# Fitting a minibinder to a DUF1818 protein

The surface this binder covers is a set of β-strands and neighbouring loops on a DUF1818 domain-containing protein from Synechococcales. It mixes charged, aliphatic and aromatic side chains.

Target sequence: MIQQEGPGWRLARDLRRNGFPFLIGGEFWAVELTEMEAKGLHALLIGLDQQHKLIRDQLMEEESITLELDQQEWWGCLEGTRDRWGLQVVLQGNGMQRRGLEGSWPPPAAQAFLAALRTVWD

Starting minibinder: MKYKRLTEEKIKEIYEELKKRNKSEYPESEDEVTEVELDDYVFESTIWQTPSGPYLILKIYLKDGISLGNLGSPFSKNSLADIALKLLRIINR

A model of the two together, with the target as the first chain:
Amino acid sequence: MIQQEGPGWRLARDLRRNGFPFLIGGEFWAVELTEMEAKGLHALLIGLDQQHKLIRDQLMEEESITLELDQQEWWGCLEGTRDRWGLQVVLQGNGMQRRGLEGSWPPPAAQAFLAALRTVWD
Amino acid sequence: MKYKRLTEEKIKEIYEELKKRNKSEYPESEDEVTEVELDDYVFESTIWQTPSGPYLILKIYLKDGISLGNLGSPFSKNSLADIALKLLRIINR
């Protein structure tokens, strides 16, 4: 079992939990994810982080930007400045299932959460 | 089976029924899964122990096993009914 947390974020992986081995969350909320959902979230957040890095040096210190991405069953949004940003994610339903997963992390919890997520499969 | 949108009236009815349940229907350890069936729904609850304390996680399924979502909050006297109300409203958007 892996458990990590800091101010405003949490991440756990417990392979003993049938079907939903991942926990993600913020200060007062948590949701469970399947392996596939966690991998999709990872791909989503990496994509948002990469888009932000491509434009980061073009932003003045106080300028804000909003980036959105759809990845697999996830929608995600990165919003903030060149050095401080937050994340919002929604696991999208297909009209018949699962619209009840959403989460958000303010800065700097968003960046810390993504850093932890990058290592959870190690 | 397709998810059918609930009226707010039905959501409140589910909330009140879940409130009637006592603490003995809550899981007490990470190895415990507790289920409550109401109408076409199954409300499954579990606990995650975290460094900051236990989280109560509620999952809602249709009777045929289709997952509608899940939500958790700190297990510090938050009721199953409180979490269910929040989750049903998120699902019902």

All structures and outcomes here come from computation, and none has been measured. Each candidate mutates the working design, the best so far, and is compared with it. Residues belong to the binder unless marked as the target's.

## 1. S52N

Problem: What does S52N, in a loop, do to the starting design?

Solution: The candidate ranks far lower. S52 hydrogen-bonds to the target's E5 through both backbone and side chain. Asparagine loses the backbone bond, and I66 leaves the target's Q97. The compact serine probably fits this loop better.

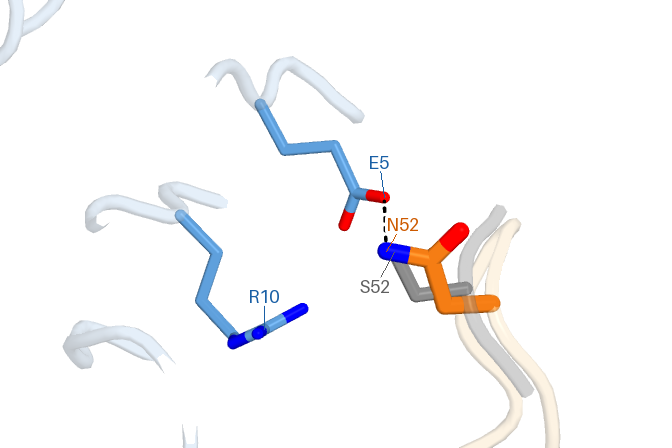
S52N near the target's E5 and R10, with the old side chain gray, the new one orange and target residues blue. Here and below, any dashes link polar atoms that lie close in one sampled model; the description keeps to bonds found in a majority of the models.

## 2. T46E/W48D

Problem: How does strand 2 respond to T46E/W48D?

Solution: Predicted affinity decreases sharply, and no reliable binding arrangement emerges. T46 only grazes the target, but W48 lies against the target's A12, D14, R17, P21, F22, L23 and E32, also hydrogen-bonding to the last. Small, charged aspartate is unlikely to replace that broad ring, though T46E may contribute.

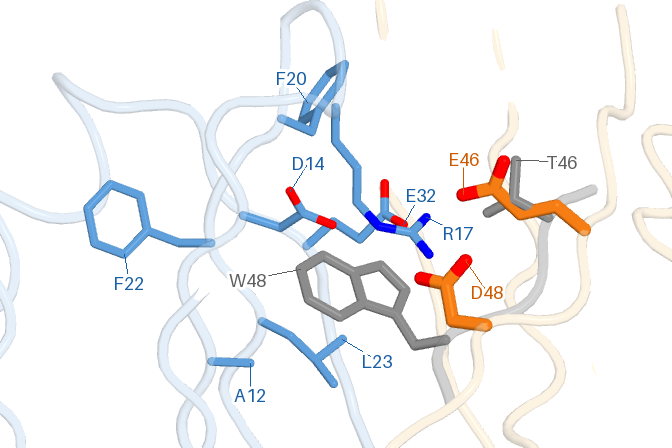
T46E/W48D overlaid on the earlier pose, near the target's D14, R17, F22, L23 and E32.

## 3. I47V/L80S/D82K

Problem: What follows from I47V in strand 2, with L80S/D82K in helix 2?

Solution: The modelled interface improves, and this becomes the working design. V47 keeps the backbone hydrogen bond to the target's R17, while positions 80 and 82 make no lasting contact before or after. T46 gains a hydrogen bond to the target's R17 and S67 settles against the target's R99, although R93 loses its salt bridge to the target's E102. No single mutation can be credited.

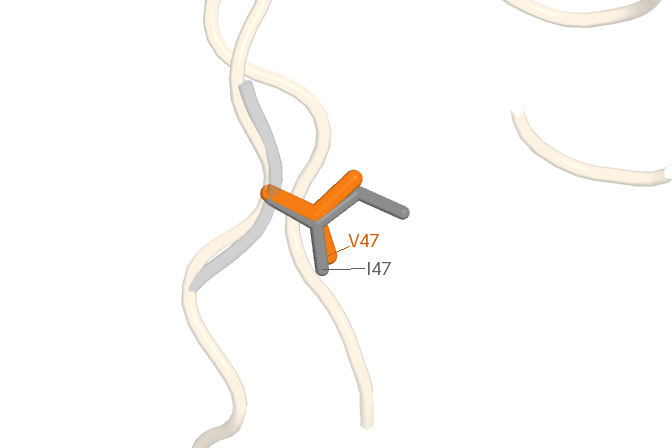
I47V, with no target residue close enough to draw.

## 4. S73A/R93M

Problem: How does S73A/R93M, in strand 4 and at the C-terminus, compare?

Solution: It ranks much lower, with no dependable placement on the target. S73 only brushes the target's F28, and R93 the target's L91, Q92 and G100. Both mutations remove hydrogen-bonding groups, but such light contacts do not explain the loss.

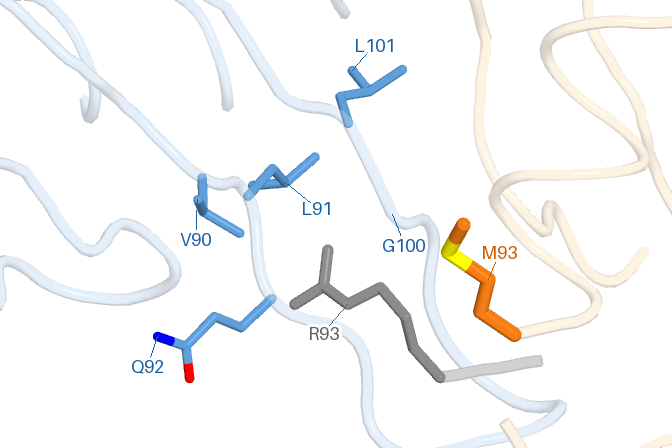
R93M overlaid on the earlier pose, near the target's L91, Q92 and G100.

## 5. N70Y

Problem: What happens with N70Y in strand 4?

Solution: The modelled interface deteriorates severely, leaving the binder's position uncertain. N70 rests against the target's V31 and E32 and hydrogen-bonds to the latter's backbone. Tyrosine probably cannot reproduce the short amide's close fit.

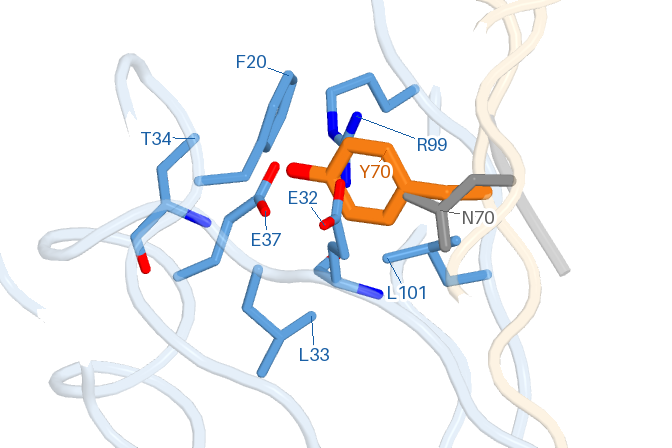
N70Y overlaid on the earlier pose, near the target's F20, E32 and L33.

## 6. Y55H/N70S

Problem: Where does Y55H/N70S, spanning strands 3 and 4, rank?

Solution: It ranks far lower and finds no convincing pose. In the starting design, Y55 lies against the target's R10, W29 and A30, hydrogen-bonding to the target's R10 and E27 backbone. Histidine has less reach, and serine lacks N70's amide, so either could be responsible.

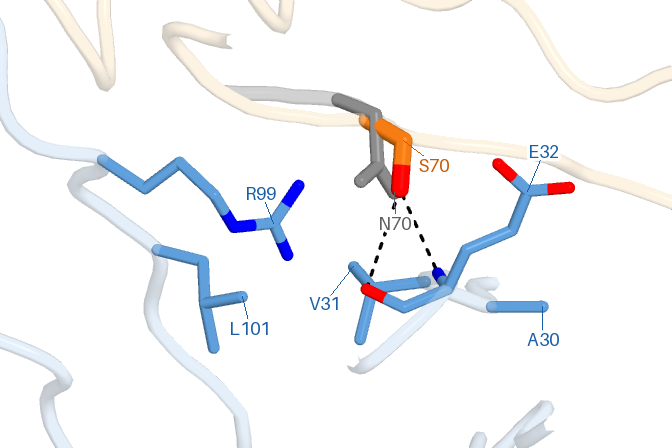
N70S near the target's A30, V31 and E32.

## 7. N70G

Problem: What is the effect of N70G alone?

Solution: Predicted affinity decreases. The binder adopts a different pose, trading N70's contacts with the target's V31 and E32 for a backbone hydrogen bond between G70 and the target's T66. Larger and smaller replacements have both lost ground, suggesting that asparagine's shape and bonding help align this strand.

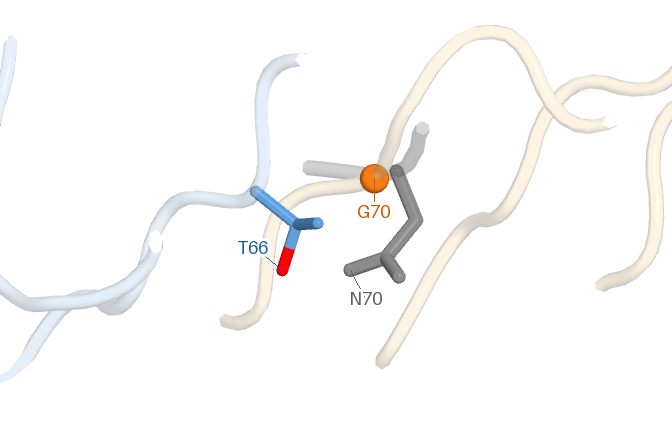
N70G near the target's T66, with the old binder overlaid on the new pose.

## 8. K59E/P74Y/I90H

Problem: What does K59E/P74Y/I90H do across strand 3, strand 4 and helix 2?

Solution: A large decrease in predicted affinity follows, without a trustworthy pose. K59 lies on the target's F20 and forms a salt bridge with the target's E32, which glutamate would be expected to repel. P74 and I90 rest on the target's F28 and G100 respectively, so their replacement may also matter.

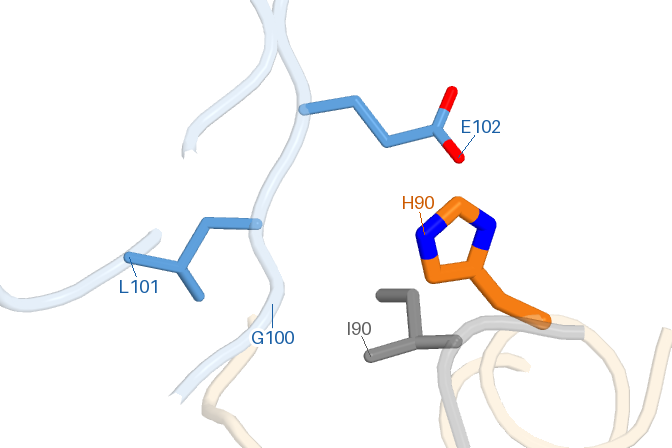
I90H overlaid on the earlier pose, near the target's G100, L101 and E102.

## 9. K59R

Problem: How does the design fare with K59R in strand 3?

Solution: The candidate ranks higher and is carried forward. Arginine preserves lysine's contact with the target's F20 and salt bridge to the target's E32, despite approaching the target's similarly charged R17. E30 gains a salt bridge to the target's R16, while N70 loses the target's V31. Arginine's flat, positive tip may suit this aromatic and acidic pair better.

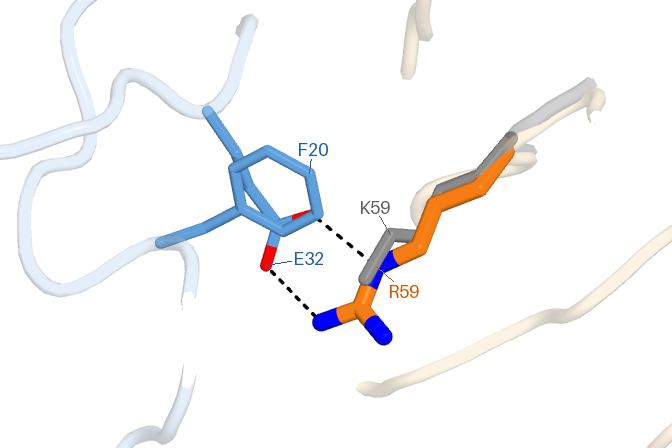
K59R beside the target's F20 and E32.

## 10. E30N/T46H/S73Y

Problem: What comes of E30N in a loop, with T46H/S73Y in strands 2 and 4?

Solution: The modelled interface deteriorates. N30 hydrogen-bonds to the target's D14 and R17 but lacks glutamate's salt bridge to the target's R16. H46 keeps threonine's bond to the target's R17 and adds one to the target's E32, while position 73 still only skims the target's F28. Meanwhile W48 loses the target's P21 and F22, and I90 the target's G100. The new bonds apparently do not repay these losses.

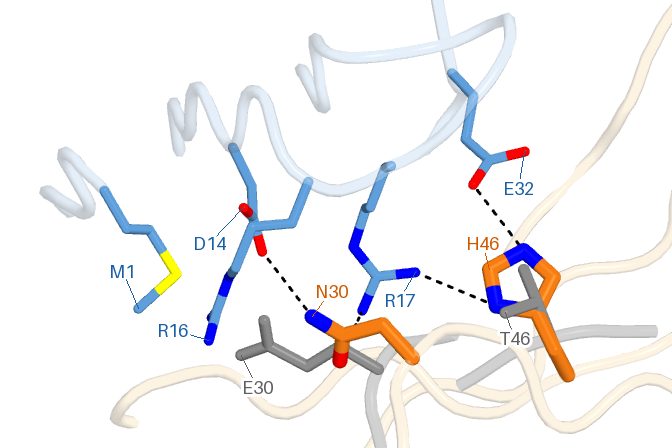
E30N/T46H near the target's D14, R16, R17 and E32.

## 11. W48D

Problem: What does W48D do by itself?

Solution: Predicted affinity decreases steeply. Aspartate forms a salt bridge with the target's R10, but tryptophan's extensive packing disappears, along with E30's bonds to the target's R16 and R17. This mutation suffices for a large loss without T46E, suggesting that an ion pair cannot replace the ring.

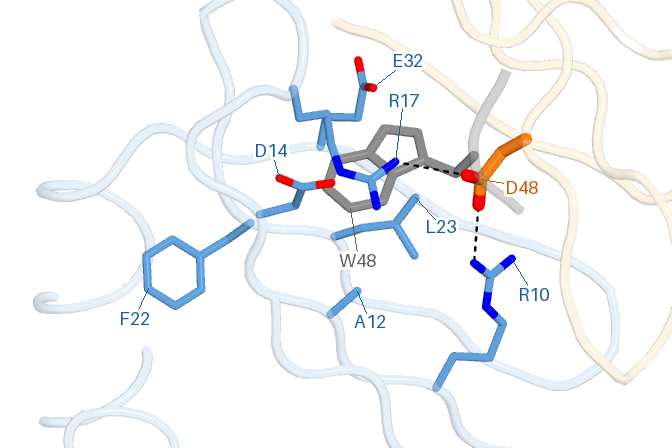
W48D among the target's R10, A12, D14, R17, F22, L23 and E32.

## 12. L62K/K86L

Problem: How does L62K/K86L, in strand 3 and helix 2, perform?

Solution: This pair ranks lower. L62's faint contact with the target's R98 disappears, and position 86 has no persistent partner either way. I66, S67 and E30 lose contacts with the target's R98, R99 and R16 respectively. Lysine near the target's arginines may be unfavorable, but the mutations are not separated.

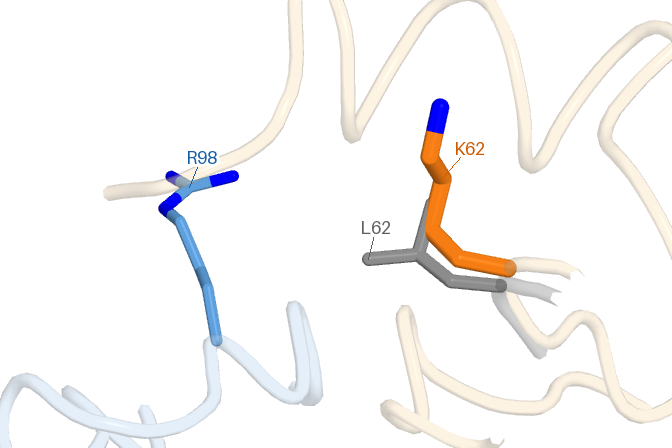
L62K near the target's R98.

## 13. S67W

Problem: What results from S67W in the loop before strand 4?

Solution: The modelled interface deteriorates markedly. Tryptophan reaches the target's F20 and keeps the backbone bond to the target's R99, but loses serine's other hydrogen bond and packing there. I66 and I90 also leave the target's R98 and G100. The bulky ring probably displaces this side of the binder.

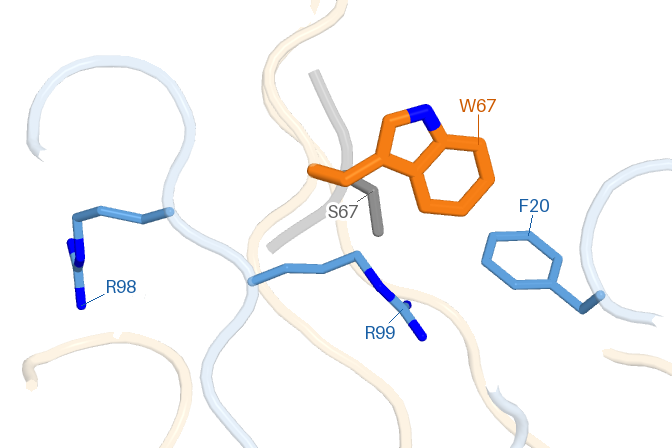
S67W near the target's F20, R98 and R99.

## 14. D31G/F75I

Problem: What do the loop mutations D31G/F75I bring?

Solution: Predicted affinity increases, and both join the working design. D31 grazes the target's R16 and R17, G31 only the latter, and position 75 makes no sustained contact before or after. R59 no longer sits close to the target's R17, while E30 loses its backbone bond to that residue. Reduced repulsion may help, but the contacts do not clearly explain the gain.

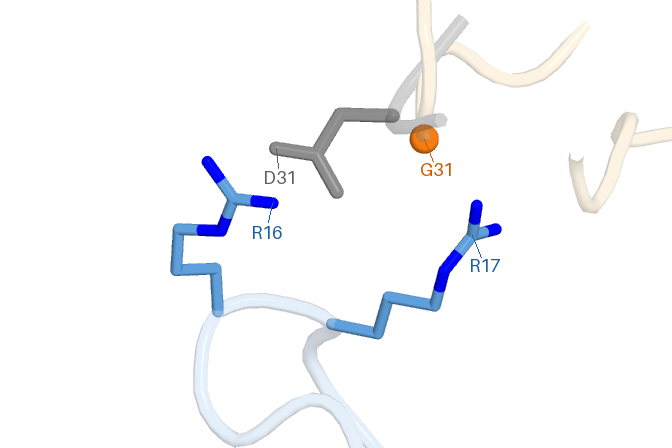
D31G near the target's R16 and R17.

## 15. K10Q/I66E

Problem: How does K10Q in helix 1 fare together with I66E in a loop?

Solution: The candidate ranks lower. Position 10 has no regular target contact in either form. I66 leans on the target's R98, yet glutamate forms no lasting contact despite its opposite charge. L68 also loses that arginine, and I57 loses the target's L23. Nonpolar packing seems to suit this spot better, though I66E is not tested alone.

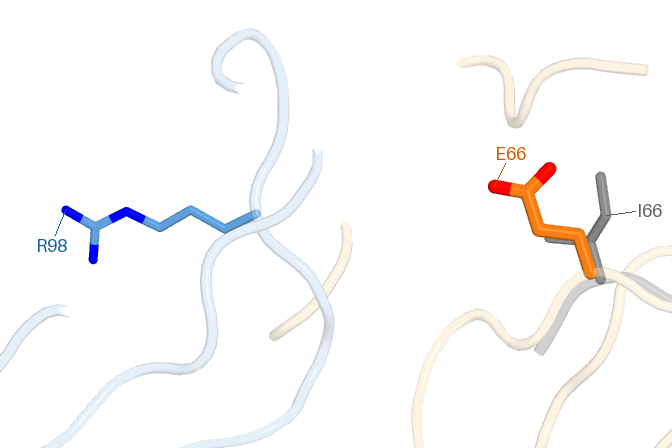
I66E near the target's R98.

## 16. P51I/S52Q/G72F

Problem: What happens when P51I/S52Q in a loop accompanies G72F in strand 4?

Solution: Predicted affinity decreases greatly, and the pose is unresolved. P51 and S52 normally hold the target's E5, while G72 pairs backbone to backbone with the target's A30. Phenylalanine could crowd that pairing, and glutamine, like asparagine earlier, may be too large at position 52. Their separate effects are unknown.

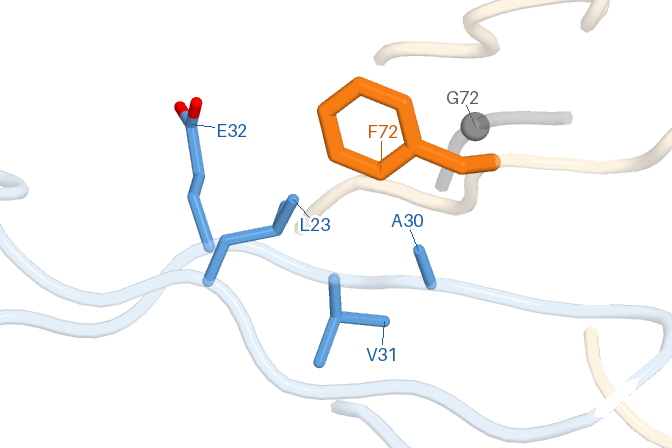
G72F near the target's L23, A30, V31 and E32.

## 17. R93W

Problem: What does R93W do at the C-terminus?

Solution: It ranks far lower. In the working design, R93 hydrogen-bonds to the backbone of the target's L91 and R99, whereas tryptophan merely brushes the target's R98. I66, S67 and L68 also lose packing against the target's R98 and R99. Arginine's long, hydrogen-donating side chain may secure this edge, which methionine could not do either.

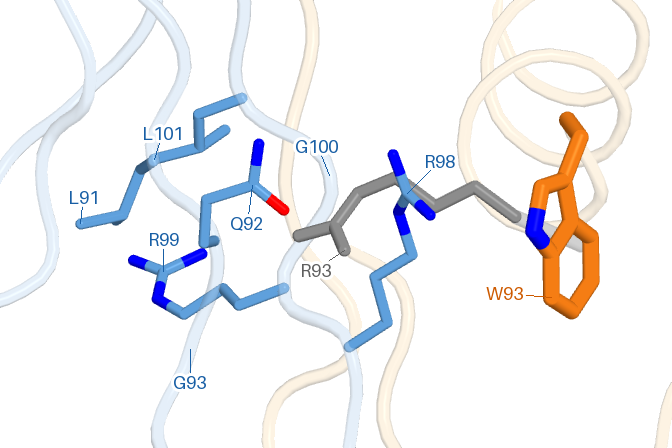
R93W near the target's L91, R98, R99 and G100.

## What this target wants

The best design is candidate 14, carrying D31G/I47V/K59R/F75I/L80S/D82K. It ranks far higher than the start, and its interface is predicted with confidence.

Final sequence: MKYKRLTEEKIKEIYEELKKRNKSEYPESEGEVTEVELDDYVFESTVWQTPSGPYLILRIYLKDGISLGNLGSPISKNSSAKIALKLLRIINR

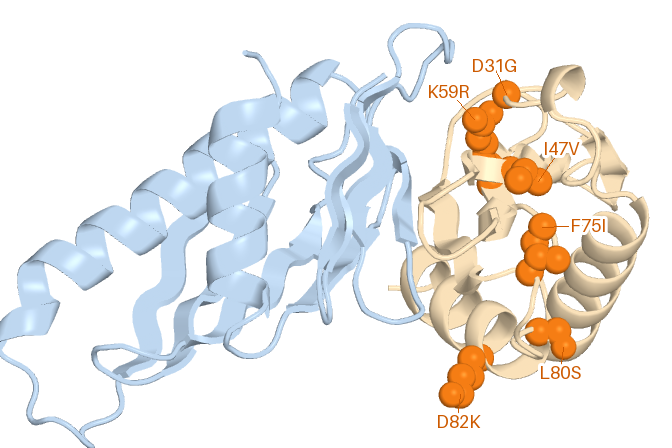
The final complex, with the target pale blue, the binder pale orange and side chains changed from the start as orange spheres.

The predictions favor a broad aromatic W48 over the patch around the target's F22 and L23, and a positive side chain, preferably arginine, at position 59 by the target's F20 and E32. They favor small serines at 52 and 67, facing the target's E5 and R99, plus N70 and R93 to bond with the target's backbone. With less direct evidence, they support Y55 by the target's R10, nonpolar I66 against the target's R98, and G72 paired with the target's A30.

They disfavor adding bulk at 52, 67 or 70, stripping the side chain from 70, putting a large hydrophobic residue at 93, and trading established packing for a negative charge. The predicted gains come with a conservative swap at the interface and with changes to side chains that make little contact with the target.